# Minibinder variants against a Mucilaginibacter transcriptional regulator

A tyrosine in a loop, directly followed by an aspartate, is the most distinctive feature of this site on a helix-turn-helix transcriptional regulator from an unclassified Mucilaginibacter. Nearby lie strands bearing phenylalanines and a valine, and a leucine-rich stretch near the N-terminus. All structures and binding effects described here are computed predictions, not experimental findings.

Target: MIRRLLPAGLLPSDNRIEFFNDPTDQEKSFFITGGIVCRVRQATEDIKQLIRADLAKHPVKAEALVGLGYVADDEQLEKYCSCCFGAYDGQADVVNGRFVHGEYWPCKLRGGICPVEGKLCDALVVNADGAYLTVAEIKVLVLAATGKYNKEIADELDVSDETIKVHLKHIYAKSGTMNKAELVLLALKKNLI

Starting binder: DEAEEIMRPLYLAMTKRIAKYEKSGLIEKLKKKEDLTKEDKEYLEVYKSMKESAKELKEELKQ

Structure prediction before any mutation:
């Protein structure tokens, strides 16, 4: 019998934790663990301590939270989770008490609106070595992953076909992917689409 | 009512993610792919699991 993969934290016996934002209000952060959904602000002290301990390891993120005006403990913890673990994909953000960082999610304030973009939230990391995609590369990746041909991407972004080929070459090199089918998987995995 | 409120964000997150899988065309491409990698198989299984879980949540939310 092939064991079914279940979304993290859905079973009562699954103590992994996945954080996700309310799709209707990205400022509300929730989590699922042991079959129970809870808002981060209303978490037990044990879970709040896990979040606090992780935040303490990241002084740049802690400074960014203060810089945004988040100084009350519950507000800091919720904002931290909202910005760092806002996507839902069924994969755990905490395994055996350890947080898995590097999650990208398309916050509405990305693209130069948020004063702490990339400091509190994570850049789009696409390999184990920490390579990042640029804004231009992300735009190309999303259009390619949604089925656009290079000419259509070039037309939409008002650049040459050759520019698109260069961006795709860089994306393939940075991500270790080799074709558009792998780009679609990458985009889904990174919550771009 | 309180149970419905707390589970609704998860249901919405699941349905949003399922819609992304389906809109991408990836599920259909993977079903036709001759040599599925381990990662391909895991994504198909997560998708199927998530659809089943969302159906169960929908039923609970109606109560």
């Amino acid at each position: 019998m092939i064991r079914r993969l279940l979304p993290a934290g859905l079973l009562p016996s699954d103590n992994r934790i996945e954080f996700f934002n309310d799709p209707t209000d990205q400022e509300k952060s929730f989590f699922i663990t042991g079959g129970i959904v809870c808002r981060v602000r209303q978490a037990t002290e044990d879970i709040k301590q896990l979040i606090r301990a992780d935040l303490a390891k990241h002084p740049v993120k802690a400074e960014a939270l203060v810089g945004l005006g988040y100084v009350a403990d519950d507000e800091q913890l919720e904002k931290y989770c909202s910005c760092c673990f806002g996507a839902y994909d069924g994969q755990a953000d905490v395994v055996n008490g350890r947080f898995v960082h590097g999650e990208y999610w398309p916050c509405k304030l990305r693209g130069g609106i948020c004063p702490v973009e990339g400091k509190l939230c994570d850049a789009l990391v696409v390999n184990a070595d920490g390579a990042y995609l640029t804004v231009a590369e992300i735009k190309v990746l999303v259009l390619a992953a949604t089925g656009k041909y290079n000419k259509e991407i070039a037309d939409e972004l008002d650049v040459s076909d050759e520019t698109i080929k260069v961006h795709l070459k860089h994306i393939y090199a940075k991500s270790g992917t080799m074709n558009k089918a792998e780009l679609v998987l990458l985009a889904l995995k990174k919550n771009l689409i | 009512d309180e149970a419905e409120e707390i589970m609704r964000p998860l249901y919405l997150a699941m349905t949003k993610r399922i819609a992304k899988y389906e809109k991408s065309g990836l599920i259909e491409k993977l079903k036709k792919k001759e040599d599925l990698t381990k990662e391909d198989k895991e994504y198909l299984e997560v998708y199927k699991s998530m659809k089943e879980s969302a159906k169960e949540l929908k039923e609970e939310l109606k109560q």

The binder has 63 residues in three helices. Helix 1 crosses the target's Phe20, Phe30, Val37 and Tyr88, while helix 3 runs past the target's Arg4, Leu5 and Leu6 toward Tyr88. Every swap is in the binder, and each variant is compared with its parent, the best design up to that point.

1. Glu39→Asp, Ser49→Glu and Met50→Ile alter helix 3. Glu39 has no steady partner, Ser49 hydrogen-bonds to the backbone of target Leu5, and Met50 lies against target Tyr88 and Asp89. Predicted binding is much weaker. Glu49 forms a salt bridge with target Arg4 but gives up the backbone bond, and Ile50 keeps only Tyr88. An exposed salt bridge may be poor compensation for that bond, though no swap is isolated.

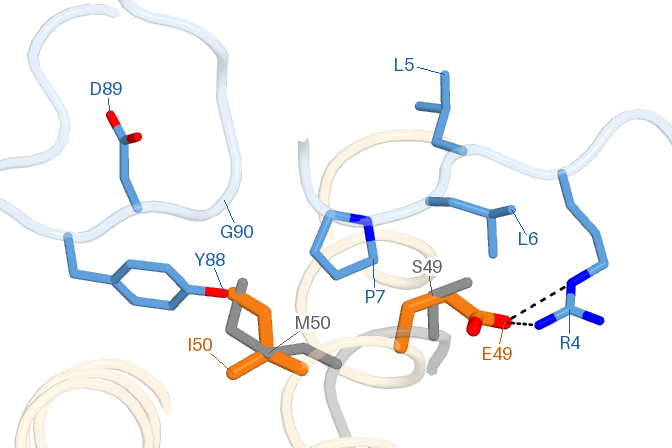
Ser49→Glu and Met50→Ile near target Arg4, Leu5 and Tyr88, with old side chains in gray, new ones in orange and target residues in blue. Only one of the repeated predictions is pictured each time, with dashes for its possible hydrogen bonds; the discussion ignores those that don't recur across predictions.

2. Met50→Ile returns with Ala3→Glu and Leu12→Lys in helix 1, where Ala3 makes no lasting contact and Leu12 rests on target Pro23. This variant ranks higher and becomes the parent. Lys12 still reaches Pro23, Ile50 holds Tyr88, and the binder's Leu10 and Arg17 gain contact with target Ile32 and Tyr88, respectively. The credit cannot be divided, but Ile50 is evidently acceptable, which points to Glu49 as the likelier problem in variant 1.

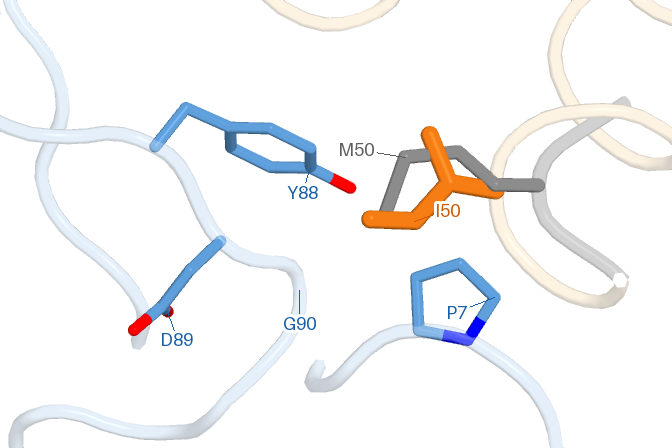
Met50→Ile beside target Pro7, Tyr88 and Asp89.

3. Glu45→Ile replaces a helix 3 residue that only grazes target Leu5. The predicted effect is negative. Ile45 does settle against Leu5, but the binder's Ser49 stops packing there. The hydrophobic contact may simply displace a neighbor's, at the cost of a glutamate well suited to an exposed helix.

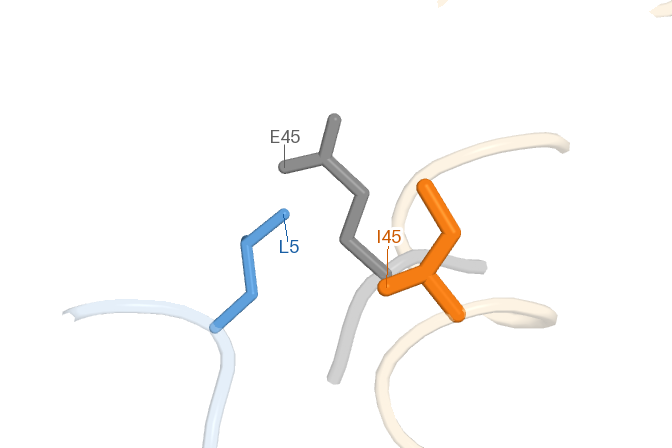
Glu45→Ile next to target Leu5.

4. Met7→Trp, Pro9→Met and Ser53→Met change residues that touch target Val37, Phe30 and Pro7, respectively. The variant underperforms badly in silico, and no reliable binding pose emerges. All three side chains grow, so crowding is plausible, but there are no contacts to confirm it.

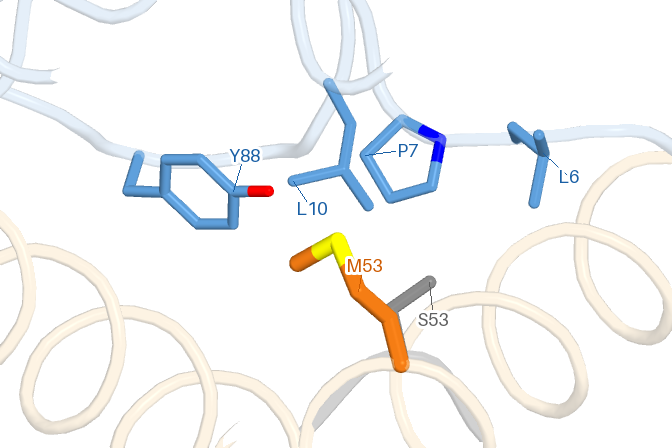
Ser53→Met, overlaid on the parent's pose, near target Leu6, Pro7, Leu10 and Tyr88.

5. Lys12→Val, Arg17→His and Glu39→Tyr come together. Lys12 touches target Pro23 and Glu39 target Leu185, while Arg17 lies along target Tyr88 and Asp89 and hydrogen-bonds to Asn191 and the Ile193 backbone. The combination is predicted to be severely damaging, leaving the binder's placement uncertain. Histidine is shorter than arginine and mostly neutral, so it may fail to span this polar patch.

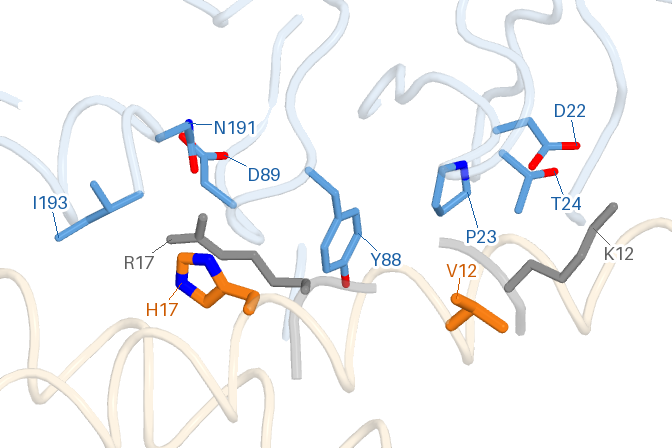
Arg17→His and Lys12→Val with target Pro23, Tyr88, Asp89 and Asn191.

6. Leu10→Ile joins Lys12→Asn, Arg17→Tyr and Glu39→Tyr. The binder's Leu10 sits among target Phe20, Ile32, Val37 and Tyr88, and the other three have the partners just described. Predicted binding is weaker, and the binder adopts a different pose. Ile10 loses Val37, Asn12 and Tyr39 find no steady partner, and Tyr17 moves to target Leu6. Losing the arginine's polar contacts may help explain the rearrangement.

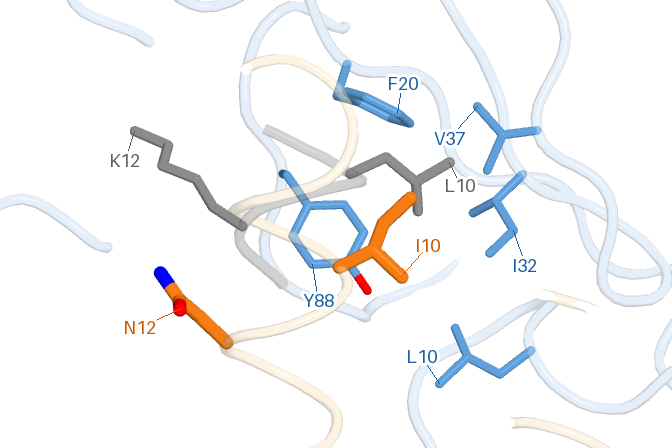
Leu10→Ile and Lys12→Asn, with the parent overlaid on the new pose, near target Phe20, Ile32, Val37 and Tyr88.

7. Ile6→Ala shortens a helix 1 side chain that contacts target Phe30 and Val37. The swap is predicted to be advantageous and is carried forward. Ala6 only brushes Val37, so added contact does not explain the gain. Alanine favors helices more than β-branched isoleucine does, and its small size may let the helix sit more comfortably against the strands.

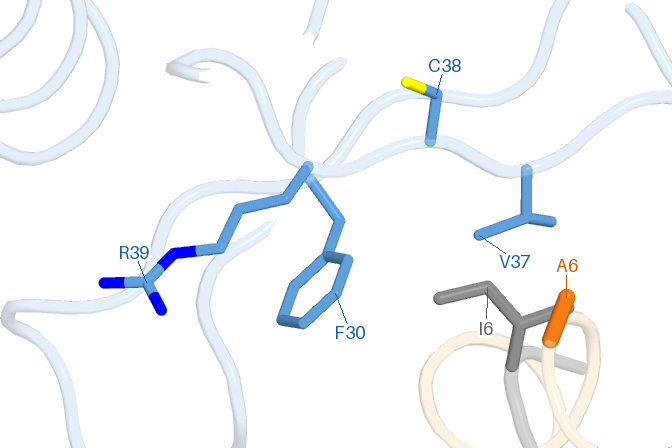
Ile6→Ala facing target Phe30, Val37 and Cys38.

8. The swaps are Met7→Lys, Pro9→Val, Lys20→Arg and Ser49→Asn. Met7 touches target Val37 and Pro9 target Phe30, while Lys20 and Ser49 hydrogen-bond to the target backbone at Leu192 and Leu5, respectively. The variant outperforms its parent in silico and replaces it. Val9 spreads across target Phe20, Asp22 and Phe30, Lys7 retains Val37, Arg20 rests on Ile193, and Asn49 preserves the bond to Leu5. The binder's Glu2 also gains a hydrogen bond to target Gln42. Replacing proline restores a backbone NH to the helix and could improve its fit, although all four swaps share the result.

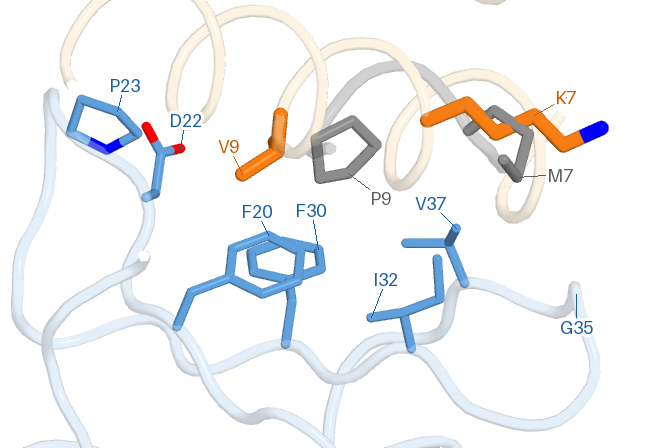
Pro9→Val and Met7→Lys against target Phe20, Asp22, Phe30 and Val37.

9. Arg8→Lys, Glu42→Asp and Tyr43→Phe are conservative swaps. Arg8 has no stable contact, Glu42 forms a salt bridge with target Arg4 and touches Leu5, and Tyr43 meets target Leu188. Predicted binding is essentially unchanged, and the parent stays. Asp42 keeps both partners, while Phe43 makes only light contact with Leu188. Preserving the charge at 42 may matter more than its exact reach.

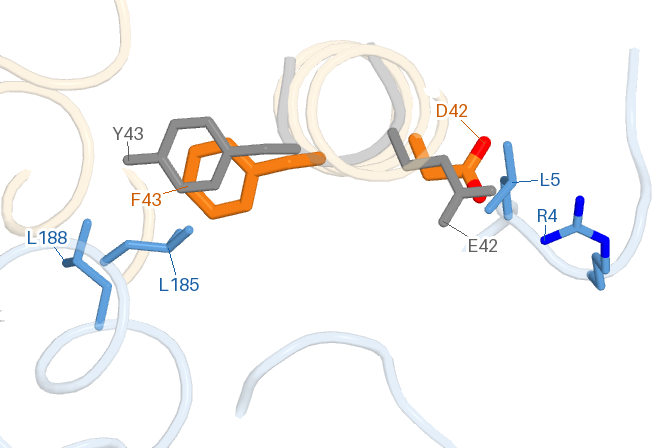
Glu42→Asp and Tyr43→Phe near target Arg4, Leu5 and Leu188.

10. Ala13→Ile and Arg20→Phe accompany Glu42→Tyr and Tyr43→Phe. Ala13 nestles among target Phe20, Pro23 and Tyr88, Arg20 touches target Ile193, and residues 42 and 43 face target Arg4 and Leu188. The variant ranks far lower. The pose shifts, Tyr42 loses the salt bridge, and the binder's Leu10 leaves target Val37. Ile13 has the same neighbors as alanine, suggesting that its bulk displaces the helix without finding new surface.

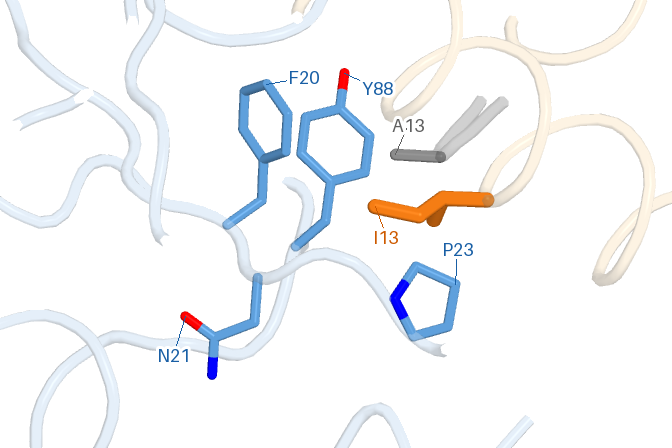
Ala13→Ile among target Phe20, Pro23 and Tyr88.

11. This variant combines Lys12→Arg, Arg17→Leu and Tyr43→His. In the parent, Lys12 pairs with target Asp22, Arg17 contacts target Tyr88, Asp89 and Asn191, and Tyr43 touches target Leu188. The predicted effect is negative. Arg12 keeps its salt bridge, but Leu17 cannot hydrogen-bond to Asn191, His43 disengages, and the binder's Glu42 loses target Arg4. A hydrocarbon side chain beside Asp89 is one plausible cost.

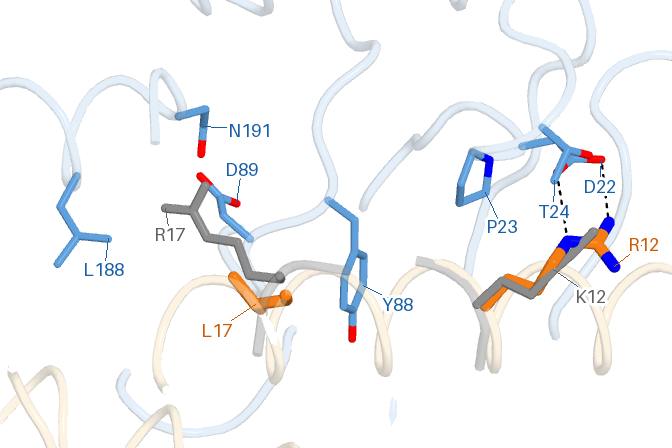
Arg17→Leu and Lys12→Arg with target Asp22, Tyr88, Asp89 and Asn191.

12. Arg17→Lys alone changes the side chain lying along target Tyr88 and Asp89 and bonded to Asn191. It is predicted to be tolerated, with no clear gain, so arginine stays. Lys17 retains only Asp89. The Asn191 bond therefore seems dispensable, at least when a long, positive side chain remains near the aspartate.

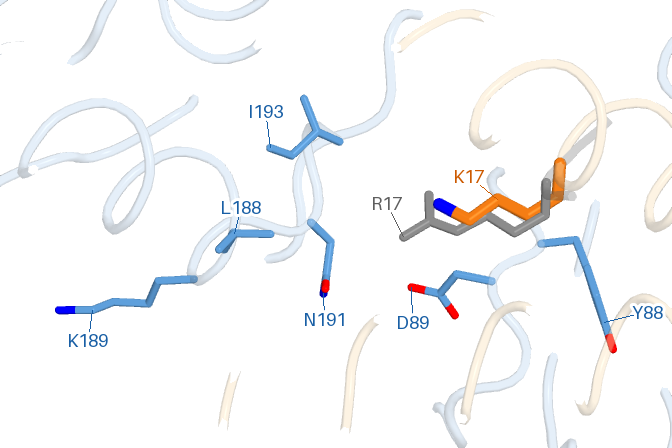
Arg17→Lys beside target Tyr88, Asp89 and Asn191.

13. Arg17→Lys recurs with Asp35→Asn, Tyr43→Leu and Ser53→Gly. Asp35 is a loop residue without steady target contact, Tyr43 meets target Leu188, and Ser53 skims target Pro7 and Leu10. The variant ranks about level with the parent, which is retained. Lys17 now hydrogen-bonds to target Asn191 and the Leu188 backbone, and Leu43 touches both Leu185 and Leu188. Losses elsewhere, including binder Ala13's contact with target Phe20, may offset these additions.

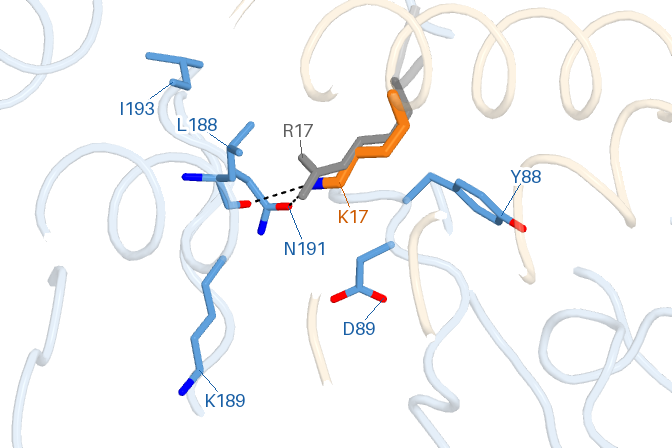
Arg17→Lys near target Asp89, Leu188 and Asn191.

14. Lys12→Trp, Ala13→Tyr, Glu45→Arg and Ser53→Tyr all add bulk. Lys12 pairs with target Asp22, Ala13 faces target Phe20, Pro23 and Tyr88, Glu45 touches target Leu5, and Ser53 lies near target Pro7. Predicted binding is far weaker. Tyr13 gains a hydrogen bond to the backbone of target Asn21, but the pose shifts, the Asp22 salt bridge disappears, and the binder's Leu10 loses target Tyr88. As in variant 10, position 13 may lack room for a larger residue.

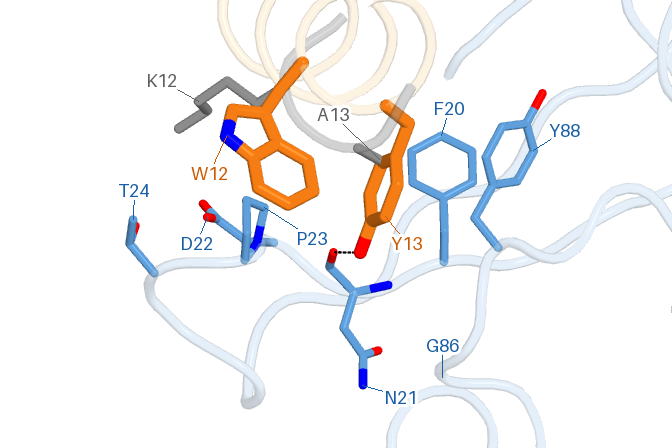
Ala13→Tyr and Lys12→Trp near target Phe20, Asn21, Asp22, Pro23 and Tyr88.

15. Asn49→Tyr replaces the residue that touches target Leu6 and hydrogen-bonds to the Leu5 backbone. This swap is predicted to be damaging. The ring covers target Leu6, Pro7 and Leu10, but the backbone bond is lost, as is the bond from binder Arg17 to target Asn191. A compact hydrogen-bonding group seems to suit this position better than broad hydrophobic contact does.

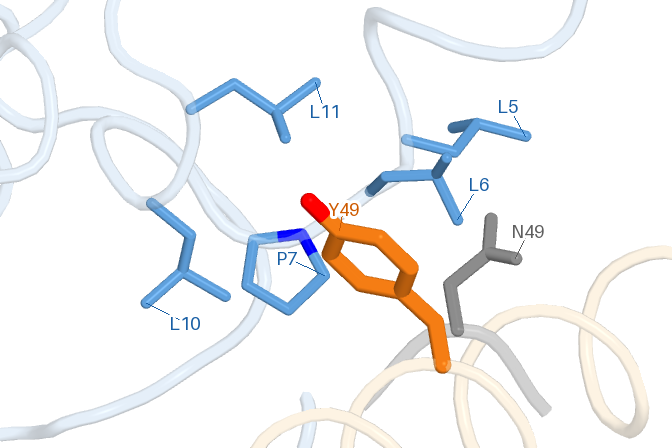
Asn49→Tyr along target Leu5, Leu6, Pro7 and Leu10.

16. Lys16→Gln and Arg17→Gln are paired with Glu45→Lys and Asn49→His. Lys16 grazes target Pro23, Arg17 spans target Tyr88, Asp89 and Asn191, and Glu45 and Asn49 both engage target Leu5. The variant underperforms in silico. Gln17 hardly reaches its partners, Lys45 loses contact, His49 lacks the backbone bond, and the salt bridge from binder Glu42 to target Arg4 breaks. Both helices lose polar contacts, so the cost may be shared.

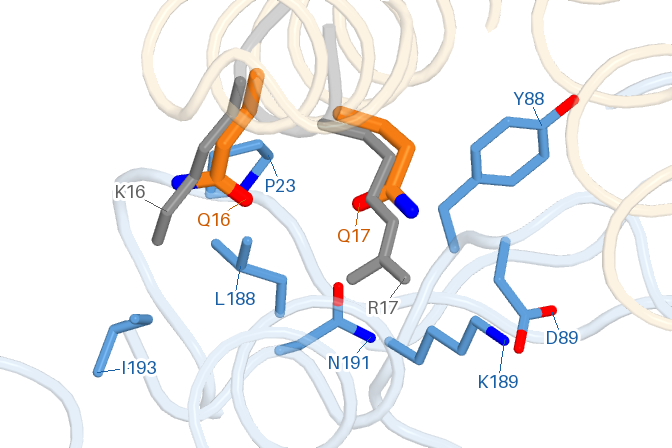
Arg17→Gln and Lys16→Gln with target Pro23, Tyr88, Asp89 and Asn191.

17. Lys12→Trp, Ala13→Lys and Arg17→Lys come with Leu26→Ile in helix 2. The first three positions face target Asp22, Phe20 and Asp89, respectively, and Leu26 lightly touches target Leu185. The predicted effect is strongly negative, and the binder cannot be placed with confidence. Since Lys17 is tolerated alone, suspicion falls mainly on positions 12 and 13, which also grow in variant 14.

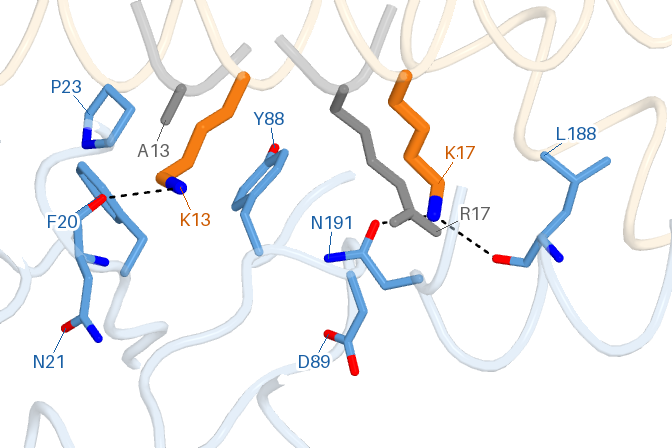
Ala13→Lys and Arg17→Lys near target Phe20, Pro23, Tyr88 and Asp89.

Variant 8 is the best design overall, with a confidently modeled interface and much stronger predicted binding than the start. It carries Ala3→Glu, Ile6→Ala, Met7→Lys, Pro9→Val, Leu12→Lys, Lys20→Arg, Ser49→Asn and Met50→Ile.

Final binder: DEEEEAKRVLYKAMTKRIARYEKSGLIEKLKKKEDLTKEDKEYLEVYKNIKESAKELKEELKQ

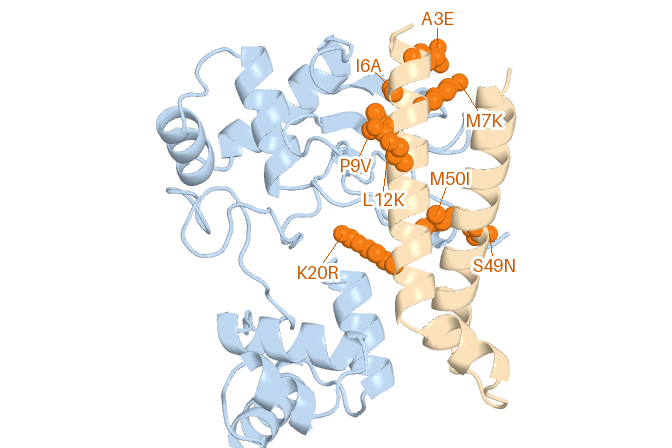
The final complex, with the target in pale blue, the binder in pale orange and side chains that differ from the start as orange spheres.

For this target, the predictions favor a close-fitting helix 1 with modest hydrophobic side chains. Binder Ala6, Val9, Leu10 and Ala13 cover the surface formed by target Phe20, Phe30, Val37 and Tyr88, while binder Met14 and Ile50 add contact with the tyrosine. Around this core, the preferred pattern is a positive residue at binder position 12 for target Asp22, arginine or lysine at 17 for target Asp89, and an acid at 42 for target Arg4. Position 49 appears to need a small hydrogen-bonding residue, serine or asparagine, for the backbone of target Leu5.

Single swaps argue against isoleucine at binder positions 6 and 45 and tyrosine at 49. Combined swaps suggest, less directly, avoiding bulk at 13, neutral residues at 17, and several enlargements at once along the binding face.